# Editing a nanobody against an MmcQ/YjbR family protein

Target, an MmcQ/YjbR family DNA-binding protein from Phenylobacterium sp.: MTSPPPAAVPQASALRAAIQAMPGAGGSPLALPSARGVTLWKVMGRMFAIQTDAPKNQSVILKCDPHLAEILKQQYAGVGHRSHLDRRFWISVTLDADVPLAETQRLVAHSYDLVRAGLTRKQKAELEALAT

Starting nanobody: QVQLQESGGGLVQAGGSLRLSCAASGRDFIIELMGWFRQAPGKEREFVAAIKWDDGSTYDADSVKGRFAISRDNAKNTVYLQMNSLKPEDTAVYYCAAVVTPLSSSSGALKIYWGQGTQVTVSS

Here is the predicted structure of the unmutated complex.
Amino acid sequence: MTSPPPAAVPQASALRAAIQAMPGAGGSPLALPSARGVTLWKVMGRMFAIQTDAPKNQSVILKCDPHLAEILKQQYAGVGHRSHLDRRFWISVTLDADVPLAETQRLVAHSYDLVRAGLTRKQKAELEALAT
Amino acid sequence: QVQLQESGGGLVQAGGSLRLSCAASGRDFIIELMGWFRQAPGKEREFVAAIKWDDGSTYDADSVKGRFAISRDNAKNTVYLQMNSLKPEDTAVYYCAAVVTPLSSSSGALKIYWGQGTQVTVSS
């Protein structure tokens, strides 16, 4: 096989850029498990994504509607549960695998919206002000 | 936003067949996938089958594989579930589900919508 896939842009970089554009989203790279490359993405102090960007582990853990999660696990080998978080509500997505970038971006947005929906009315209003 | 209308449930003898239908209506959304879940009394809602709207790829739970077939009619925004070789264990309320991208959403976040459910009862 000659050329690499046309979408050779690493999904990890694209997701980081998309998350950084979300109102109130911020990340904290874990210091020094240098072999891990883990970023905790939060909105108003609530985690919505755990991104691992390491040489043999490019993945993201996301909050997900539990029934959508069941569908995704049927659709994609790259969707599963590889964390200590509640398996009903959290999925692991292997990046640069069988889940298209556009779908992974929609799942990150889905996770952000689920976490945002659980915030206080004041917190939600603060986020709406940032989006304008 | 999205309204889902199921039909085709009923009472059938074991070994029999039923065909469920679900039509999606409303505006300002892109259907990504439609499917079926079911819920027996005292149990949690469980996945049955789904079909990807753009290419028609299908996904079935192991418990129904080979007995149920999901299909679609894109022009009518309708999904079908052909249920063959029915067993008493298939008795449940069957819920249509639609996974959509709302056109009003700037983020593109997926949403899931549900029908009201249709009862399927399989007698021995």

The target site comprises two helical stretches, His67 to Gln75 and Ala102 to Asp113, plus loop residues Asp65 and Tyr76. Numbering is sequential along each chain, not by an antibody scheme.

Every structure and effect here comes from computed predictions, not measurements. Each step edits the nanobody's best design so far, the incumbent, and is compared with it.

## The CDR3 contacts

Problem: Binder Leu110 rests on target Leu68, Arg106 and Leu107, with a backbone hydrogen bond to His110. What does Leu110→Phe do?

Solution: Predicted binding is essentially unchanged, so leucine stays. The ring keeps those contacts and reaches target Glu103, suggesting spare room.

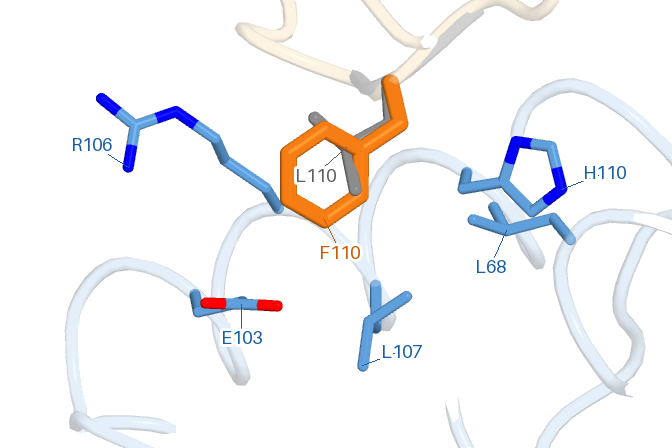
Leu110→Phe (old side chain gray, new orange) with target Leu68, Glu103, Arg106, Leu107 and His110 (blue). Dashes in these pictures mark polar contacts in a single prediction; only those that persist from model to model count as bonds in the text.

Problem: Binder Val99 contacts target Leu68, and binder Gly108 grazes target Arg106 and Ala109. How do Val99→Ile and Gly108→Ser fare together?

Solution: They are predicted to weaken binding and are dropped. Isoleucine adds target Ile71, Ser108 still only grazes, and binder Ser107 hydrogen-bonds to target Asp113. These gains don't explain the loss.

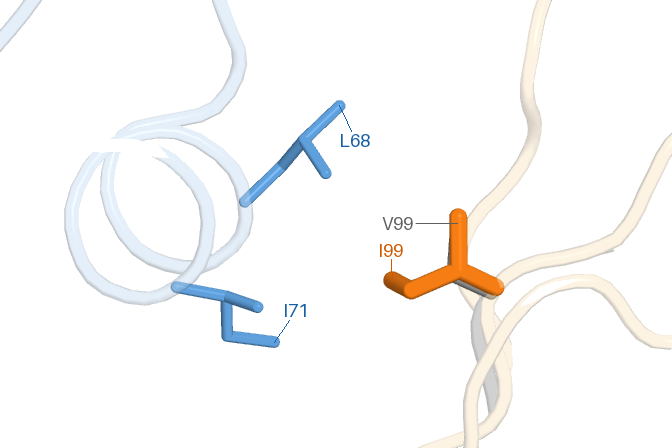
Val99→Ile with target Leu68 and Ile71.

Problem: Binder Ser107 brushes target Ala109 and Asp113. What about Ser107→Thr?

Solution: This edit is expected to enhance affinity and joins the incumbent. Threonine hydrogen-bonds to target Asp113, its methyl group perhaps steadying the loop.

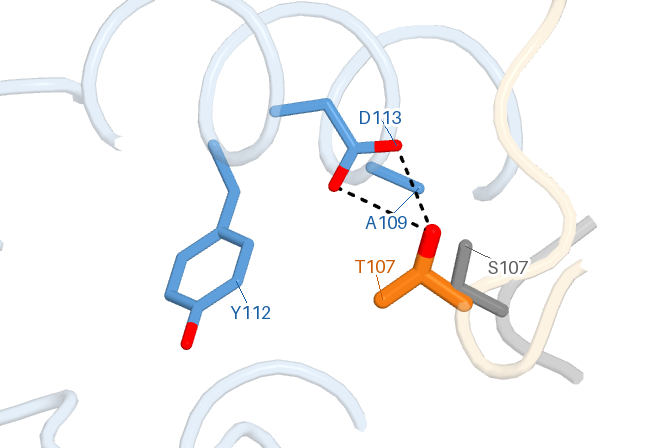
Ser107→Thr with target Ala109, Tyr112 and Asp113.

Problem: Binder Ile112 lightly touches target Asp65, His67, Leu68 and Ile71. How does Ile112→Val compare?

Solution: It ranks lower, so isoleucine remains. Valine settles against target Asp65, and binder Thr107 loses its hydrogen bond. The shorter side chain may support the loop less well.

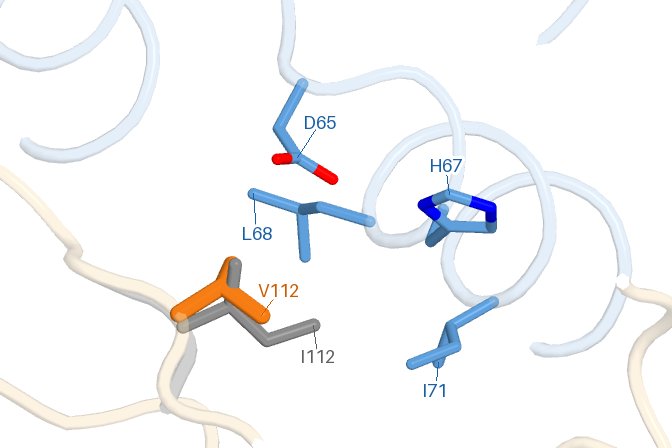
Ile112→Val with target Asp65, His67, Leu68 and Ile71.

Problem: Binder Ala109 lies against target Ala109 and His110. What follows from Ala109→Glu?

Solution: It is predicted to impair binding severely and is discarded. No reliable arrangement of the complex emerges. Glutamate is probably too large here, and too near acidic target Asp113.

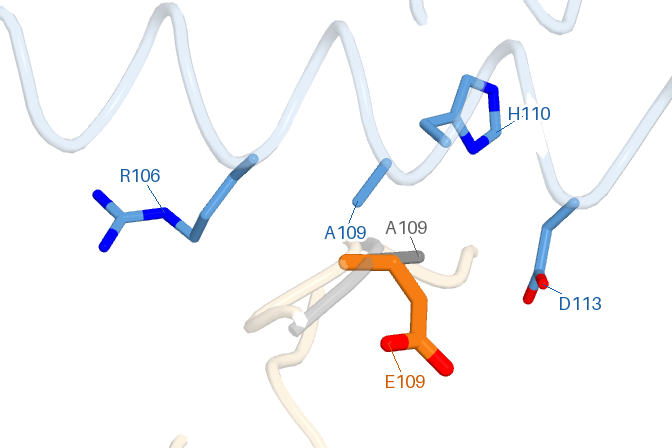
Ala109→Glu with target Arg106, Ala109, His110 and Asp113.

## CDR2 and CDR3 on the helices

Problem: Binder Tyr59 leans on target Gln74 and Gln75. What does Tyr59→His do?

Solution: It ranks far lower, and tyrosine stays. Histidine keeps both contacts and hydrogen-bonds to target Gln74's backbone. Binder Lys52 and Thr101 gain contacts, while binder Phe47 loses a backbone hydrogen bond to target Glu70. None of this clearly explains so large a drop.

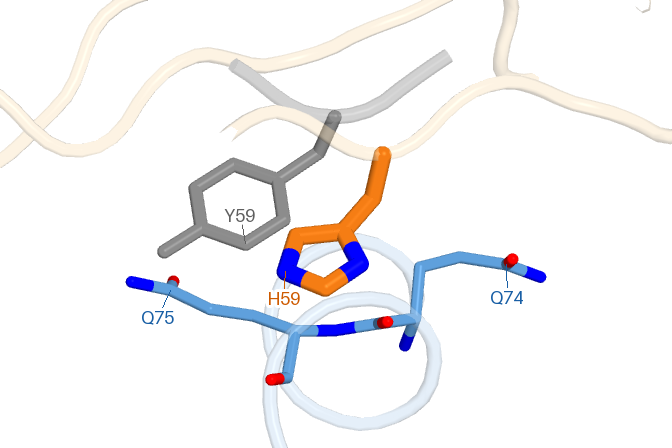
Tyr59→His with target Gln74 and Gln75.

Problem: Binder Thr107 bonds to target Asp113, while binder Leu110 contacts target Leu68, Arg106 and His110. What about Thr107→Ser with Leu110→Met?

Solution: The pair is expected to reduce affinity and is set aside. Methionine adds target Glu103 and Leu107, but serine loses the hydrogen bond. Undoing the earlier threonine gain plausibly contributes, though methionine is never tested alone.

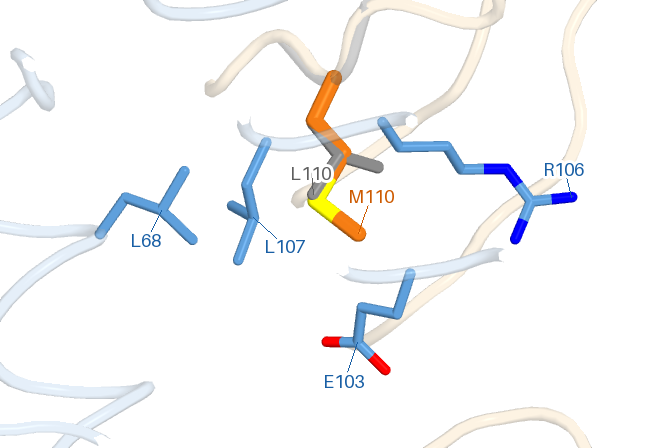
Leu110→Met with target Leu68, Glu103, Arg106 and Leu107.

Problem: Binder Ile112 still skims target Asp65, His67, Leu68 and Ile71. How does Ile112→Leu fare?

Solution: The ranking barely moves, and the incumbent stands. Leucine rests on target His67, apparently serving as well as the equally sized isoleucine.

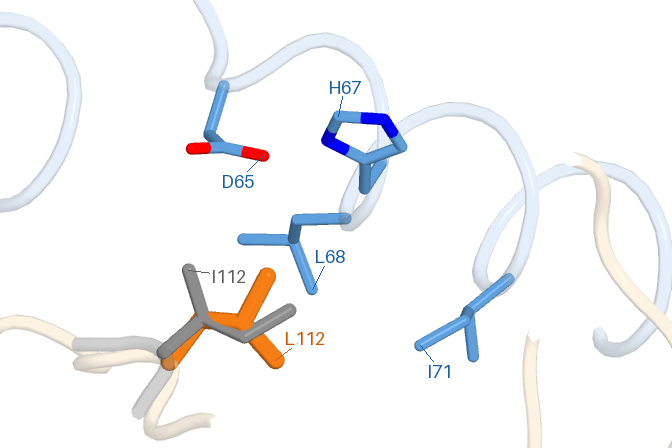
Ile112→Leu with target Asp65, His67, Leu68 and Ile71.

Problem: Binder Tyr59 meets target Gln74 and Gln75, and binder Leu110 meets target Leu68, Arg106 and His110. What do Tyr59→Trp and Leu110→Pro do together?

Solution: They are predicted to weaken binding sharply and are rejected. The model finds no dependable placement. Proline might disrupt the backbone bond to target His110, or tryptophan might crowd the helix; their effects cannot be separated.

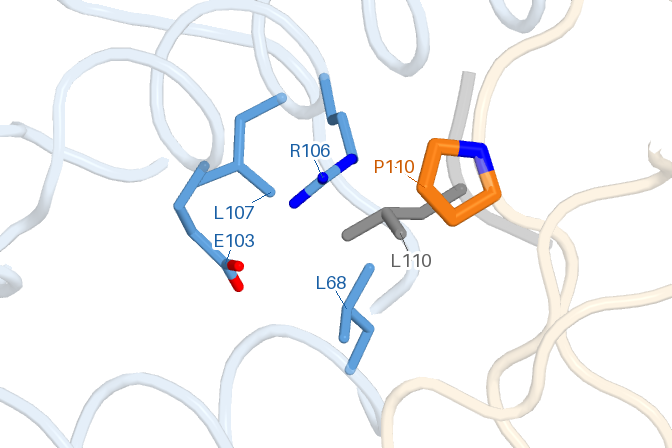
Leu110→Pro, laid onto the earlier design's pose, with target Leu68, Glu103, Arg106 and Leu107.

## CDR1 and CDR2 around target Gln75

Problem: Binder Glu32 forms a salt bridge with target Arg106, and binder Leu33 contacts target Ile71 and Gln75. What follows from Glu32→Gln with Leu33→Ala?

Solution: Together they are predicted to improve binding, and both are carried forward. Glutamine lies against target Arg106, while alanine just brushes Gln75. Binder Lys52 gains target Gln75 and binder Ile112 gains target Leu68, though binder Phe47 loses its backbone bond. The smaller alanine may let neighbours settle, but neither edit is isolated.

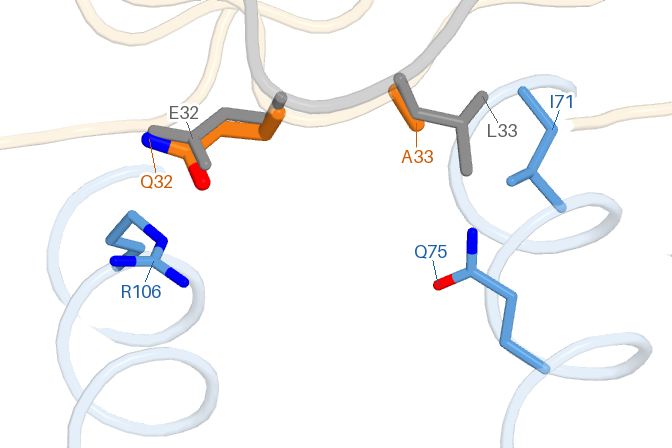
Glu32→Gln and Leu33→Ala with target Ile71, Gln75 and Arg106.

Problem: In this incumbent, binder Tyr59 still covers target Gln74 and Gln75. What does Tyr59→Gly do?

Solution: Expected affinity holds level, so tyrosine is retained. Glycine scarcely reaches target Gln74. Binder Ala50 gains target Ile71, while binder Arg45 and Ile112 each lose a contact. The ring seems dispensable here.

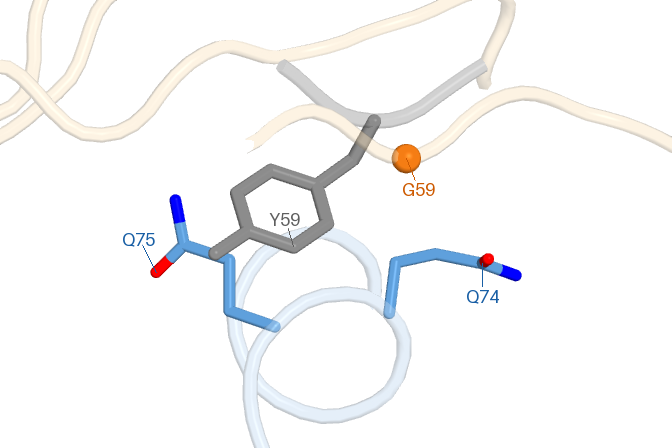
Tyr59→Gly with target Gln74 and Gln75.

Problem: How does Tyr59→Ser fare against the same two target glutamines?

Solution: It ranks about the same and is not adopted. Serine touches target Gln74 and hydrogen-bonds to its backbone, while binder Ile112 loses target Leu68. Histidine makes that bond too, so it evidently guarantees no gain.

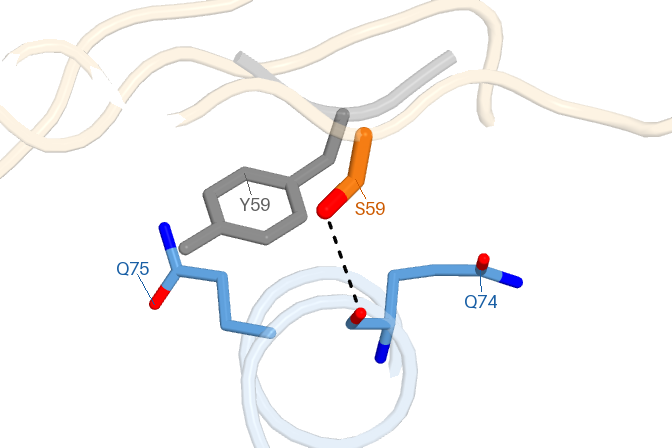
Tyr59→Ser with target Gln74 and Gln75.

Problem: And Tyr59→Ile, again beside target Gln74 and Gln75?

Solution: This edit is predicted to impair binding, leaving tyrosine in place. Isoleucine contacts only target Gln74. Losing Gln75 is insufficient explanation, since glycine and serine lose it too; a branched hydrocarbon may suit this polar surface poorly.

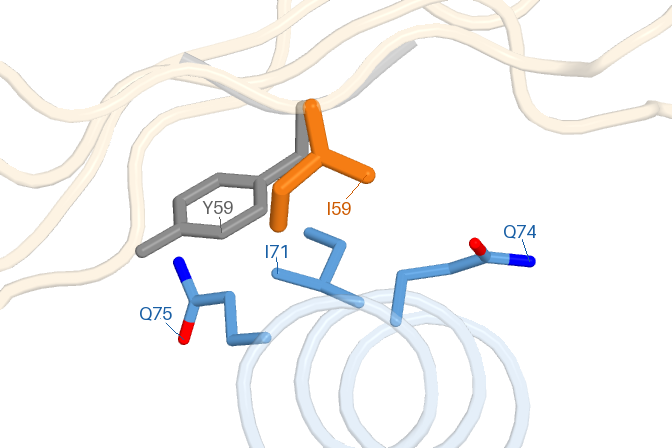
Tyr59→Ile with target Ile71, Gln74 and Gln75.

## CDR3 near the target's aspartates

Problem: Binder Ile112 now sits against target Asp65, His67 and Leu68. What does Ile112→Glu do?

Solution: It is expected to reduce affinity greatly and is dropped. The complex has no trustworthy predicted geometry. A negative charge probably fits badly between target Asp65 and nonpolar Leu68.

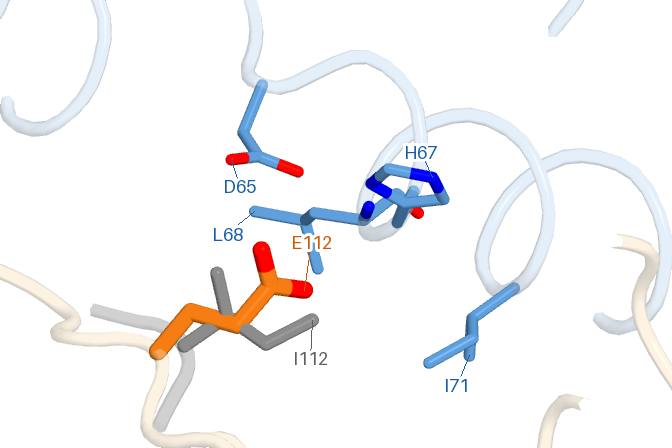
Ile112→Glu, laid onto the earlier design's pose, with target Asp65, His67, Leu68 and Ile71.

Problem: Binder Ser105 has no consistent target contact, while binder Ala109 touches target Ala109 and His110. What about Ser105→Asn with Ala109→Glu?

Solution: The pair ranks far lower and is discarded. Asparagine makes no lasting contact, glutamate presses against target Asp113, and binder Gln32, Thr107 and Ile112 each lose an interaction. Charge repulsion is the likely cause, since Ala109→Glu alone also ranks far lower.

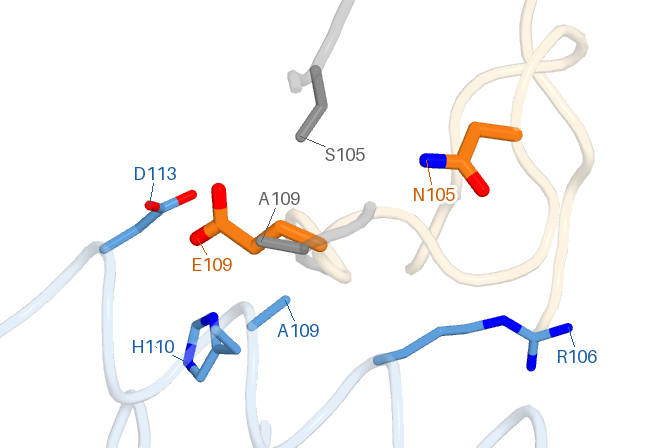
Ala109→Glu and Ser105→Asn with target Arg106, Ala109, His110 and Asp113.

## CDR1 and CDR3 around target Arg106

Problem: Binder Ile30 makes no regular contact with the target. What follows from Ile30→Glu?

Solution: It is predicted to strengthen binding and enters the incumbent. Glutamate makes no regular contact either, so the effect is presumably indirect. Target Arg106 gains packing from binder Thr101 and a backbone hydrogen bond with binder Ser106, but loses packing from binder Gln32. Binder Thr107 trades target Asp113 for Ala102, and binder Ile112 loses target Leu68.

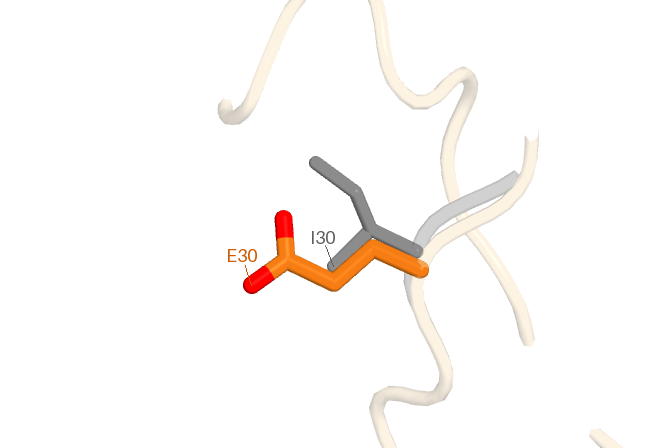
Ile30→Glu, with no target residue close enough to draw.

Problem: Binder Gln32 now hydrogen-bonds to target Arg106, and binder Gly108 grazes target Arg106 and Ala109. How do Gln32→Trp and Gly108→Asp fare?

Solution: They rank lower, and neither is kept. Tryptophan contacts target Leu72, Gln75, Tyr76 and Glu103, hydrogen-bonding to the last, and aspartate forms a backbone bond with target Arg106. However, binder Phe37, Thr107 and Leu110 each lose a contact, so the additions may displace existing packing.

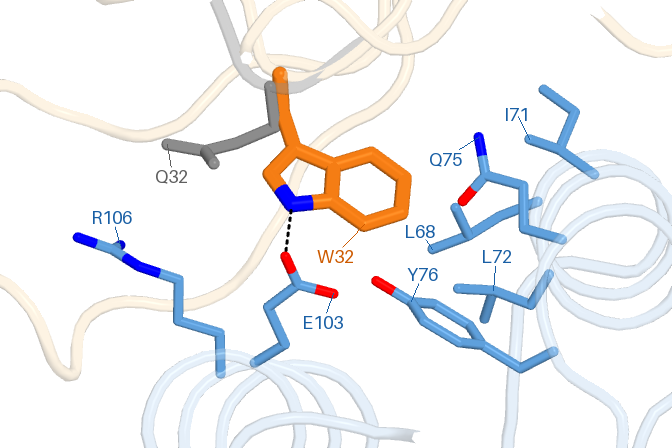
Gln32→Trp with target Leu72, Gln75, Tyr76, Glu103 and Arg106.

Problem: Binder Thr101 rests on target Arg106, and binder Thr107 on target Ala102 and Gln105. What do Thr101→Ser and Thr107→Ser do?

Solution: Predicted binding stays much the same, so both threonines remain. Ser101 only brushes target Arg106, and Ser107 keeps Gln105. A new backbone-to-backbone hydrogen bond between binder Leu110 and target Arg106 may offset the thinner packing.

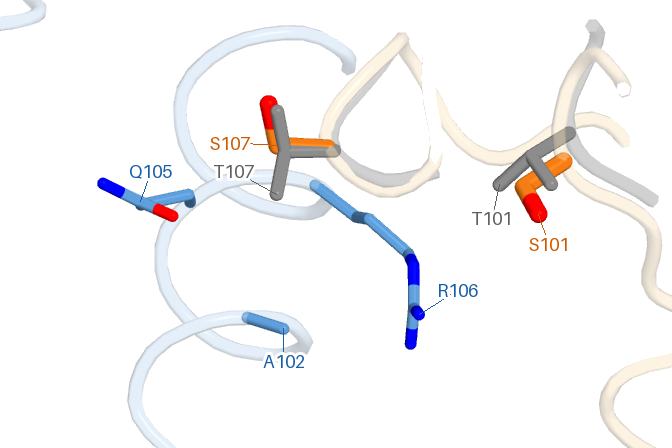
Thr107→Ser and Thr101→Ser with target Ala102, Gln105 and Arg106.

## The whole interface

The best design carries Ile30→Glu, Glu32→Gln, Leu33→Ala and Ser107→Thr. It ranks far higher than the start, with a confidently predicted interface.

Its sequence: QVQLQESGGGLVQAGGSLRLSCAASGRDFEIQAMGWFRQAPGKEREFVAAIKWDDGSTYDADSVKGRFAISRDNAKNTVYLQMNSLKPEDTAVYYCAAVVTPLSSSTGALKIYWGQGTQVTVSS

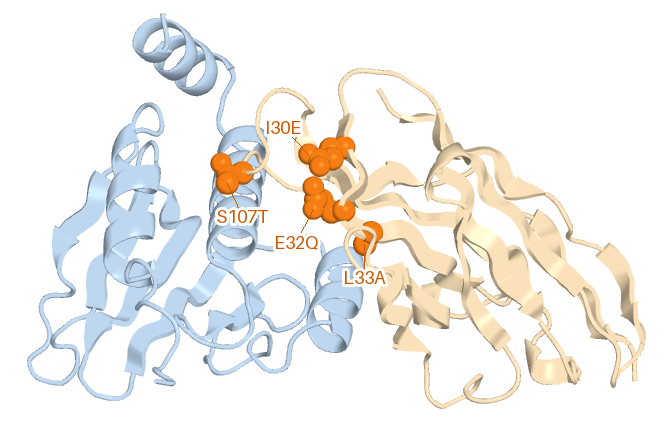
The final complex, target pale blue and binder pale orange, with side chains that differ from the start as orange spheres.

The predictions favor a broad nonpolar face over target His67, Leu68 and Ile71, supplied by binder Phe37, Phe47, Val99, Leu110, Ile112 and Trp114, although the framework residues are never varied. On the binder, they favor leucine or phenylalanine at 110, with its backbone bond to target His110, isoleucine or leucine at 112, and small, neutral alanine at 109.

Around target Arg106, they favor neutral polar partners: binder Gln32 (paired with Ala33), Thr101 and Ser106. Threonine at binder 107 ranks above serine early on, though that advantage is unclear later. Glutamate is favored at binder 30, outside the contact surface, and tyrosine, serine or glycine all serve at 59.

They disfavor glutamate at binder 109 or 112, near the target's aspartates, as well as valine at 112 and histidine or isoleucine at 59. Extra contacts alone are a poor guide to predicted affinity on this target.